An isoleucine on the open edge of a strand marked the centre of this site, offering a backbone to pair with and a hydrophobic side chain to cover. It belonged to our target, an AMP-binding enzyme C-terminal domain-containing protein from leotiomyceta, which we approached with a 63-residue minibinder. Every structure and every effect on binding here was predicted by computer, and none was measured.

The target sequence: MAIRFVDDSLQEVAPGTPGEICVSCPTIMMGYKDNEKATQESFLEPGWYRTGDIGYLDKNGYLIIVDRIKDVIKYKGFQVSPSELEEIIGRHPHVHDVGVVATWADSEATELPRAFVVADPEVAVSAFPRLADEICKLVADQVAGYKRLRGGVRFVDSLPRNPTGKLLRRQLRDEQERGESAGGQLKGKM

The starting binder: QKERRYIFYIKFGKGVVFRLEIIREGGKSFLKLENISKEKASKRQKRLAELILEVFAEIVEKQ

Computed backbone of the complex, before any changes:
Amino acid sequence: MAIRFVDDSLQEVAPGTPGEICVSCPTIMMGYKDNEKATQESFLEPGWYRTGDIGYLDKNGYLIIVDRIKDVIKYKGFQVSPSELEEIIGRHPHVHDVGVVATWADSEATELPRAFVVADPEVAVSAFPRLADEICKLVADQVAGYKRLRGGVRFVDSLPRNPTGKLLRRQLRDEQERGESAGGQLKGKM
Amino acid sequence: QKERRYIFYIKFGKGVVFRLEIIREGGKSFLKLENISKEKASKRQKRLAELILEVFAEIVEKQ
Repeated sequence: MAIRFVDDSLQEVAPGTPGEICVSCPTIMMGYKDNEKATQESFLEPGWYRTGDIGYLDKNGYLIIVDRIKDVIKYKGFQVSPSELEEIIGRHPHVHDVGVVATWADSEATELPRAFVVADPEVAVSAFPRLADEICKLVADQVAGYKRLRGGVRFVDSLPRNPTGKLLRRQLRDEQERGESAGGQLKGKM
Repeated sequence: QKERRYIFYIKFGKGVVFRLEIIREGGKSFLKLENISKEKASKRQKRLAELILEVFAEIVEKQ
């Protein structure tokens, strides 16, 4: 077996279930010795390299890359995919754009999933509390309980994206930390 | 000695898509990697696609 998908306990997941992609290839070992420094943390076990990407093989044989491990939200030992939540939330008819990141909850000593949403322009600010409830319910109806938006929904005017449209999650997380401490900068729910 | 052709795909979300092609001929393997999407691949995405191509090439070589 030259490719595996593992959970956060480094155990193989069921077929078709997203997991960290780990690979075994003699070329990887040669490159490691010759050209690039790697740590022991980069390996699942001898000869098995951890790619740091989460993915799965779909029914058509496509390898689908879902998230990077470093972007995964860690809720009480569970891994929560921000991309999974973004896809669900993005289906809501009044959501123009969405980004999901971790927010730290001191009271629970864990990360929580929080959605930053750009509402469609026709949505009045007075409707934001109802829209937030709709978004949370949409997610809760479609995911396992540990994946719920416990960090809530915050409404923003725009999201940080590079020119190709990729969400800049680190920048969004950093802006959250400054806005949350400054109170109201991101116009999120209280 | 017949030419055998293996084609695989890697998709990064709804953006970048790589087509991986392995051509086996006379006991040798020729590897092709192409970004077939309109999105520009990052350096990291390309490195992962190259890694997976090598892994798949080894799998098909053992068959």

That isoleucine was I65. Binder residues 9 to 13 ran alongside it, making backbone hydrogen bonds to target L63 and I65. A binder helix covered the adjoining surface, from R44, salt-bridged to target D53, through L48, L51, I52 and V55 to I59 by target A2. Each variant carried substitutions in the binder and was compared with the template, the best design up to that point.

Of the template and the F12L+E39L+L51V variant, the template was predicted to bind far better. F12 had rested on target I65 and L51 on target V23, I28 and Y49, while E39 had no steady partner. The variant could not be placed with confidence. Shrinking two hydrophobic side chains may have loosened the fit, but the substitutions could not be judged separately.

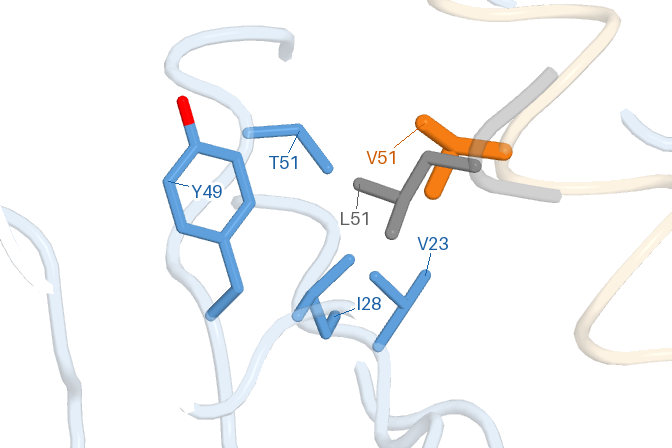
L51V is shown with target V23, I28, Y49 and T51, the old side chain in gray, the new in orange and the target's residues in blue. In every panel, a dashed line is a polar contact in that particular model; some don't hold up in repeat predictions, and the text doesn't count them.

Predicted binding strength for I10V+L51I+V55I was far below the template's. On the strand, V10 still met target L63 and I65. On the helix, I55 added target C25, but I51 kept only V23, giving up I28 and Y49, and binder L48 came off target I65. Hydrophobic character was preserved throughout, so shape probably mattered.

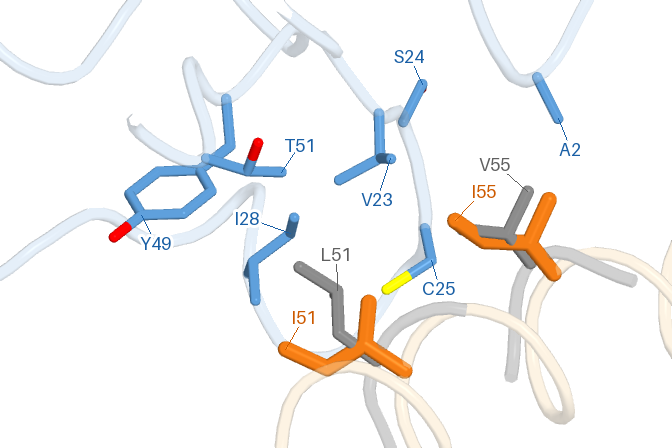
V55I and L51I are shown with target A2, V23, C25, I28 and Y49.

Binding-wise, K11L+G13M+R47E was predicted to be improved. L11 kept the backbone bonds and the contact with target I64, and added Y62. M13 put a side chain where there had been none, reaching target V66, S83 and E87. Helix position 47 had no steady partner either way. The extra packing beside the paired strands was the likely benefit, and all three substitutions entered the template.

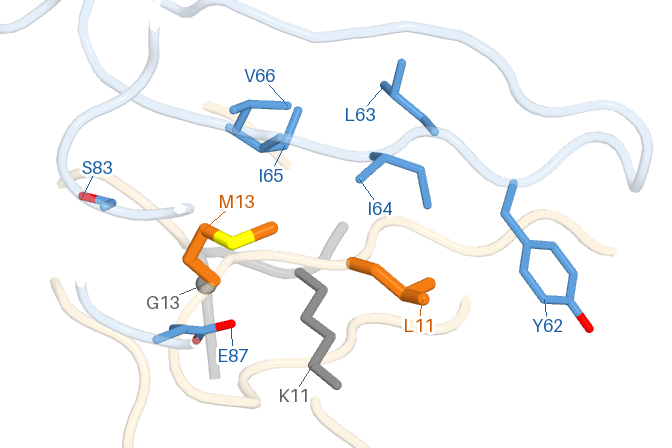
K11L and G13M are shown with target Y62, L63, I64, I65, V66, S83 and E87.

K14G came out as affinity-enhancing in the prediction. This loop lysine had been hydrogen-bonded through its backbone to target E87, whereas glycine only grazed S83 and E87. Next door, binder M13 left E87 and settled against target I64. A more flexible loop may have let the methionine seat better. This variant became the template.

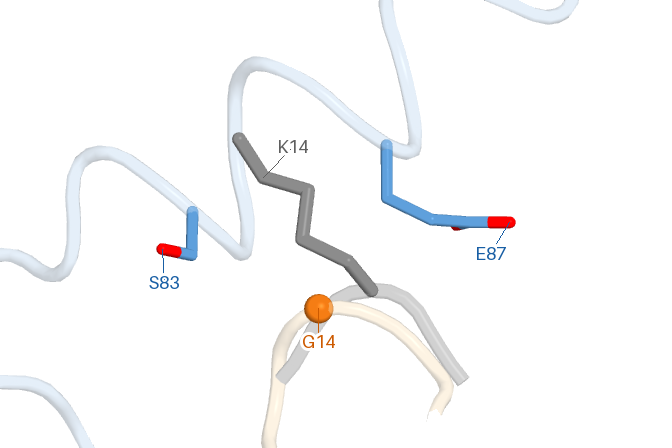
K14G is shown with target S83 and E87, the old binder laid onto the new pose.

For R44Y, the computed binding outlook was strongly negative. Near the start of the helix, arginine had bonded to the backbone of target T51 and paired with D53, despite lying against the like-charged R68. Tyrosine hydrogen-bonded to D53 and R68, but lost the salt bridge and the T51 bond. A neutral ring was apparently a poor exchange for that charged group.

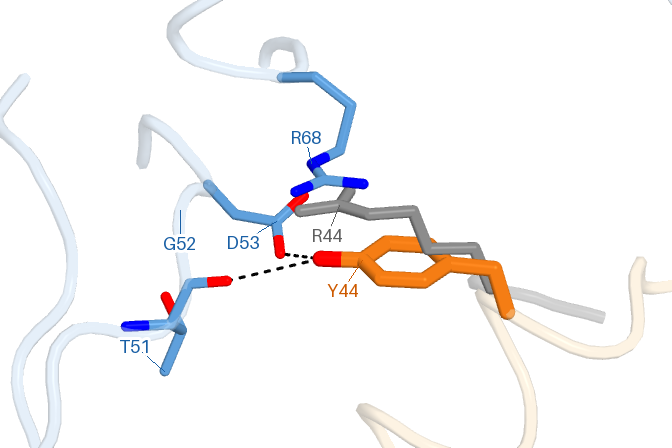
R44Y is shown with target T51, G52, D53 and R68.

The short version for E39K+F56L+I59D was that better binding was expected. In a binder loop, E39 had come to lie near target E87, and lysine turned that repulsion into a salt bridge. On the helix, L56 brushed target A2 and I3, and D59 rested on A2 as isoleucine had. The charge reversal was the plausible cause, though it was not isolated. All three were carried forward.

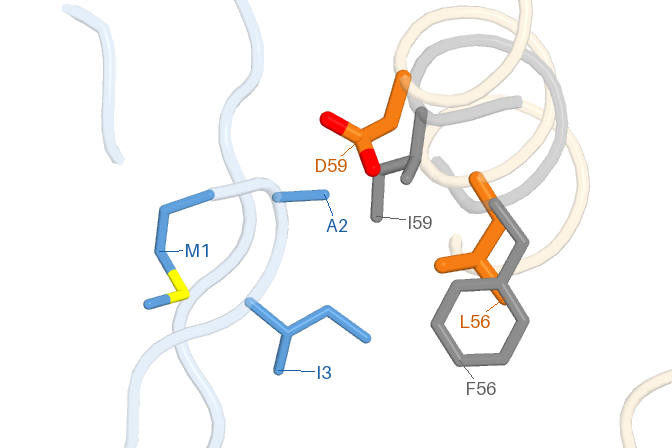
I59D and F56L are shown with target M1, A2 and I3.

Between the template and L56Y, the prediction favored neither. The binder's leucine had only skimmed target A2 and I3, and the tyrosine skimmed I3, L57 and L63. The larger ring seemed to find nothing firm to hold, and leucine stayed.

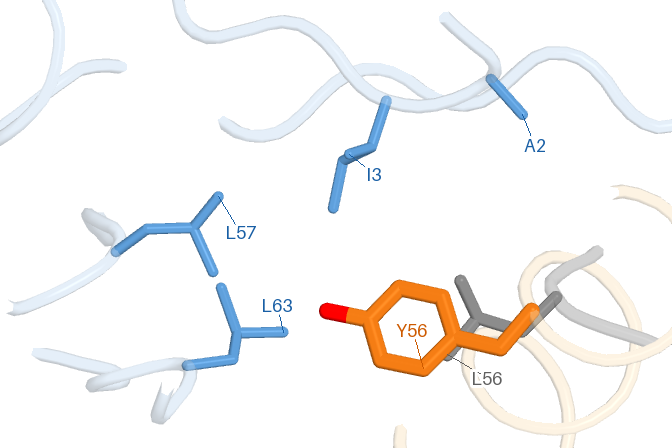
L56Y is shown with target A2, I3, L57 and L63.

Modelled binding strength for K39H was about level with the template's. Histidine lay against target E87 without the salt bridge, while binder V55 and E58 picked up target C25. Perhaps those contacts compensated, or perhaps removing the original negative charge had mattered more than forming a pair. The template kept its lysine.

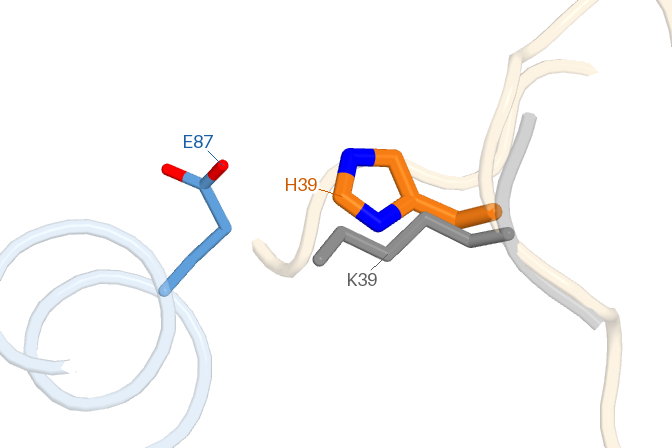
K39H is shown with target E87.

F12M+E47N+E54D was predicted to be severely impaired in binding. M12 still touched target I65, N47 removed a like-charge approach to target D34, and D54 gave up a faint contact with target M29. However, binder M13 shifted toward target S83, losing I64, S81 and its backbone bond to I65. The aromatic ring may have steadied this end of the strand, though the helix substitutions could also have contributed.

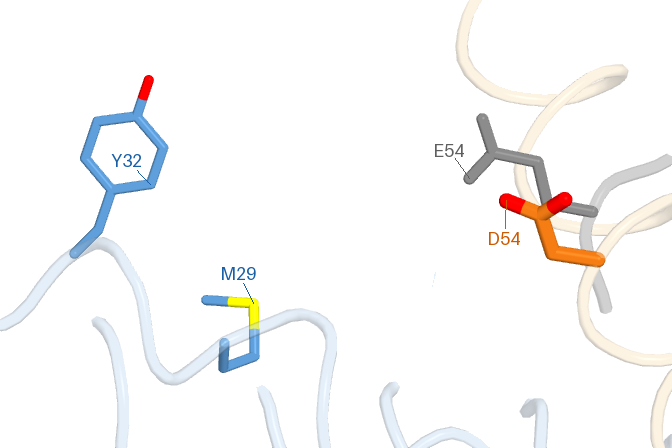
E54D is shown with target M29 and Y32.

We could label E54A+L56W+E58D as affinity-neutral in the prediction, and it was not adopted. A54 still grazed target M29, D58 grazed P26 but no longer M29, and W56 had no steady contact. These helix positions had barely engaged the target, which probably explained their tolerance.

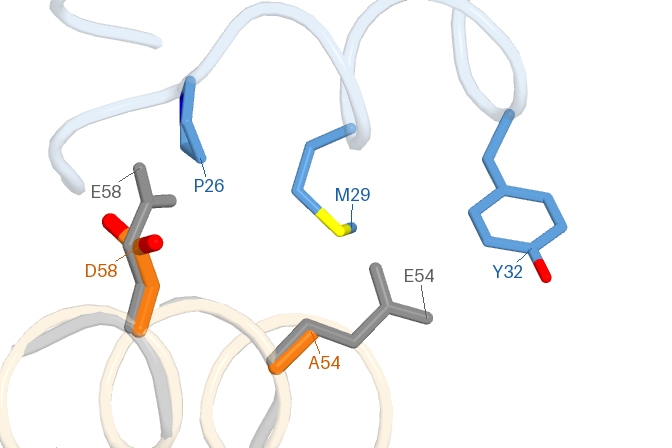
E58D and E54A are shown with target P26, M29 and Y32.

The predicted outlook for L48S was much weaker binding. From the helix, leucine had covered target T51, D53 and I65, whereas serine scarcely reached D53. A small polar group presumably left a gap in the middle of the interface.

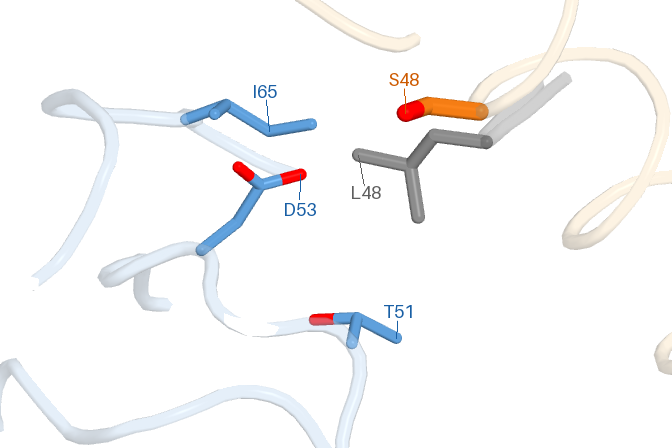
L48S is shown with target T51, D53 and I65.

In short, I10H+R44M+D59Y was expected to bind far worse. It put a polar ring where I10 had met target L63 and I65, removed the charge that paired with target D53, and enlarged the residue beside target A2. No reliable pose emerged, so the first two were suspects on chemical grounds only.

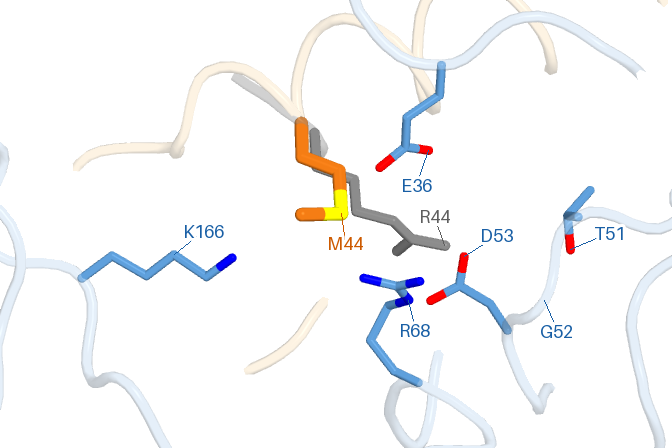
R44M is shown with target T51, G52, D53 and R68, the variant laid onto the earlier design's pose.

Set against I10M+M13I+R44L, the template was by far the better predicted binder. The variant changed the strand residue over target L63 and I65, branched the side chain that had lain across target I64, V66, S81 and E84, and again removed the arginine. Its placement was too uncertain to read new contacts or assign blame.

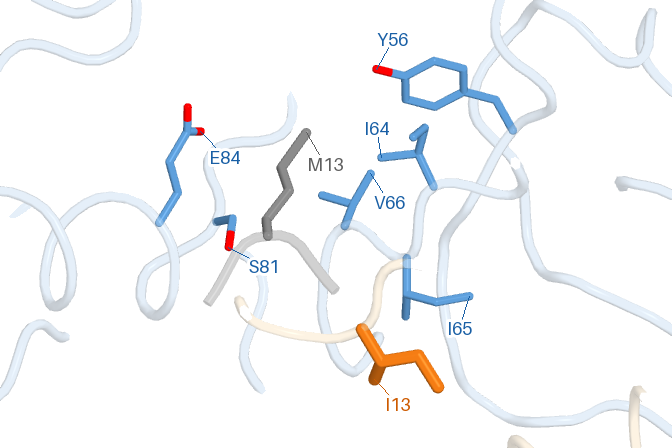
M13I is shown with target I64, I65, V66, S81 and E84, the variant laid onto the earlier design's pose.

Computed binding strength for E54R seemed much the same as the template's. This helix position traded a glancing contact with target M29 for one with I28, and binder L48 lost touch with target I65. Charge here apparently mattered little, and the template stood.

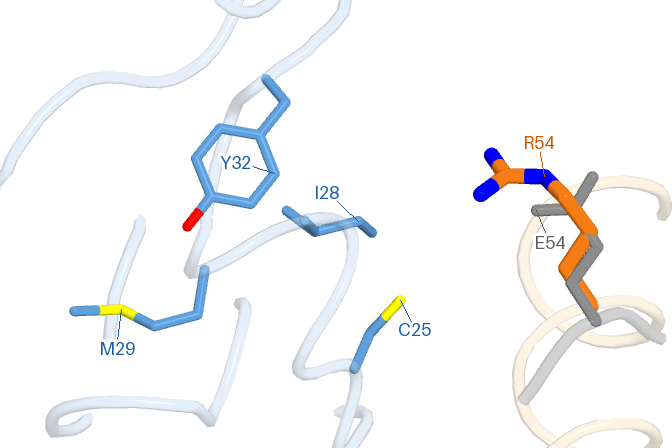
E54R is shown with target C25, I28, M29 and Y32.

As for binding, R44Q was predicted to be impaired. Glutamine still lay against target R68 but made neither the D53 salt bridge nor the T51 backbone bond. The loss was milder than with tyrosine, yet both pointed to the arginine's interactions being worth the nearby positive charge.

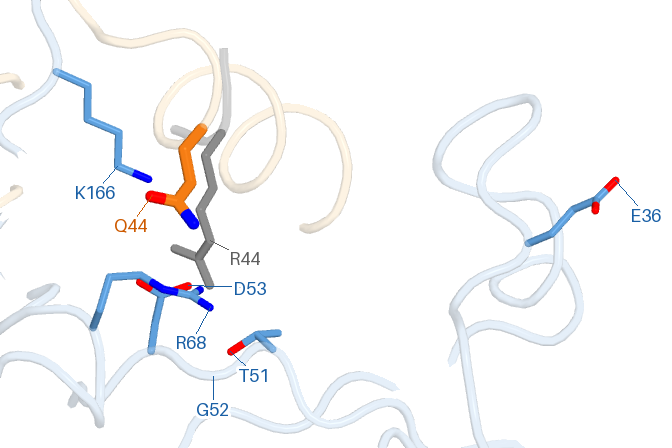
R44Q is shown with target T51, G52, D53 and R68.

The prediction marked M13W as sharply affinity-reducing. Tryptophan kept the backbone bond to target I65 and the packing on I64, V66 and S81, losing only E84. The contacts hardly explained so large a drop, though a rigid, bulky ring may have fitted less well than a flexible chain.

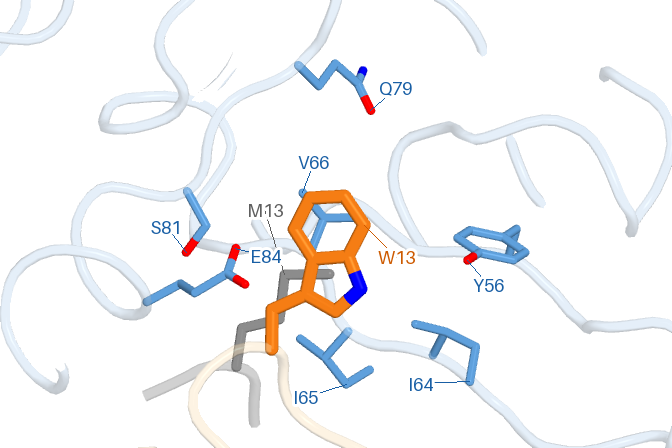
M13W is shown with target I64, I65, V66, S81 and E84.

For K43R, the modelled outlook was neutral. At the head of the helix, lysine had only brushed target D34 and N35, and arginine found no steady partner. There seemed little to lose here, and lysine remained.

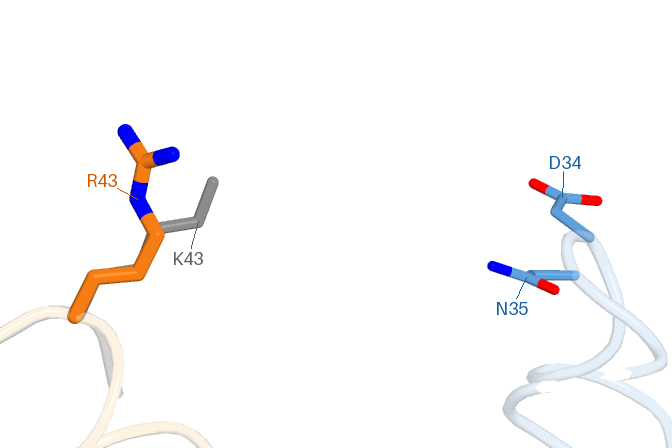
K43R is shown with target D34 and N35.

Put briefly, M13R+G14N+V55I was expected to bind much more weakly. R13 touched target V66, S83 and E84 and formed a salt bridge with E87, but lost I64, S81 and the backbone bond to I65. Binder K39 lost its own bridge to E87, N14 made no steady contact, and I55 added target C25. The new charge pair may have come at the cost of strand pairing, though no substitution was isolated.

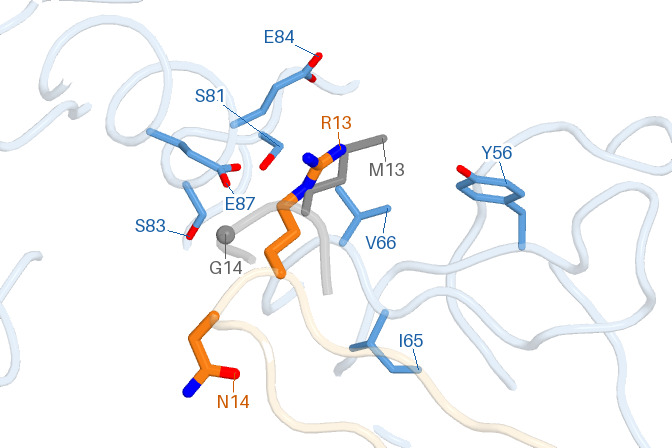
M13R and G14N are shown with target I65, V66, S81, S83, E84 and E87.

The best design overall was therefore the template carrying K11L+G13M+K14G+E39K+R47E+F56L+I59D. It had a confidently modelled interface and was predicted to bind far better than the start.

Its sequence: QKERRYIFYILFMGGVVFRLEIIREGGKSFLKLENISKKKASKRQKELAELILEVLAEDVEKQ

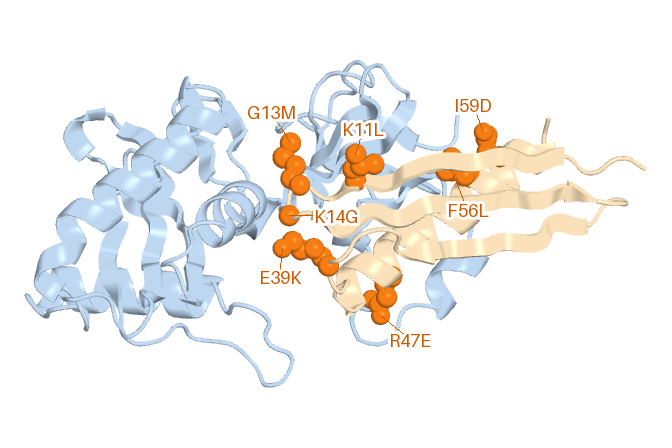
The whole final complex is shown with the target in pale blue, the binder in pale orange and the side chains that differ from the start as orange spheres.

What did this target want? The predictions favored a binder strand paired with target L63 and I65, presenting Y9, I10, L11 and F12 to the surface from target Y62 to I65, followed by a flexible methionine at 13 and glycine at 14. On the helix they favored arginine at 44 for target D53 and T51, and leucine at 48 over T51, D53 and I65. Binder L51, I52 and V55 completed the hydrophobic face, though none was changed alone. Near target E87, lysine or histidine at binder position 39 served about equally well.

The predictions argued against a neutral residue at binder position 44, a small polar one at 48 and a bulky ring at 13, and, less conclusively, against reshaping 10, 12, 51 and 55. Binder positions 43, 54, 56 and 58 lay at the margins and tolerated the substitutions in the variants that left the core alone, with no predicted gain from changing them further.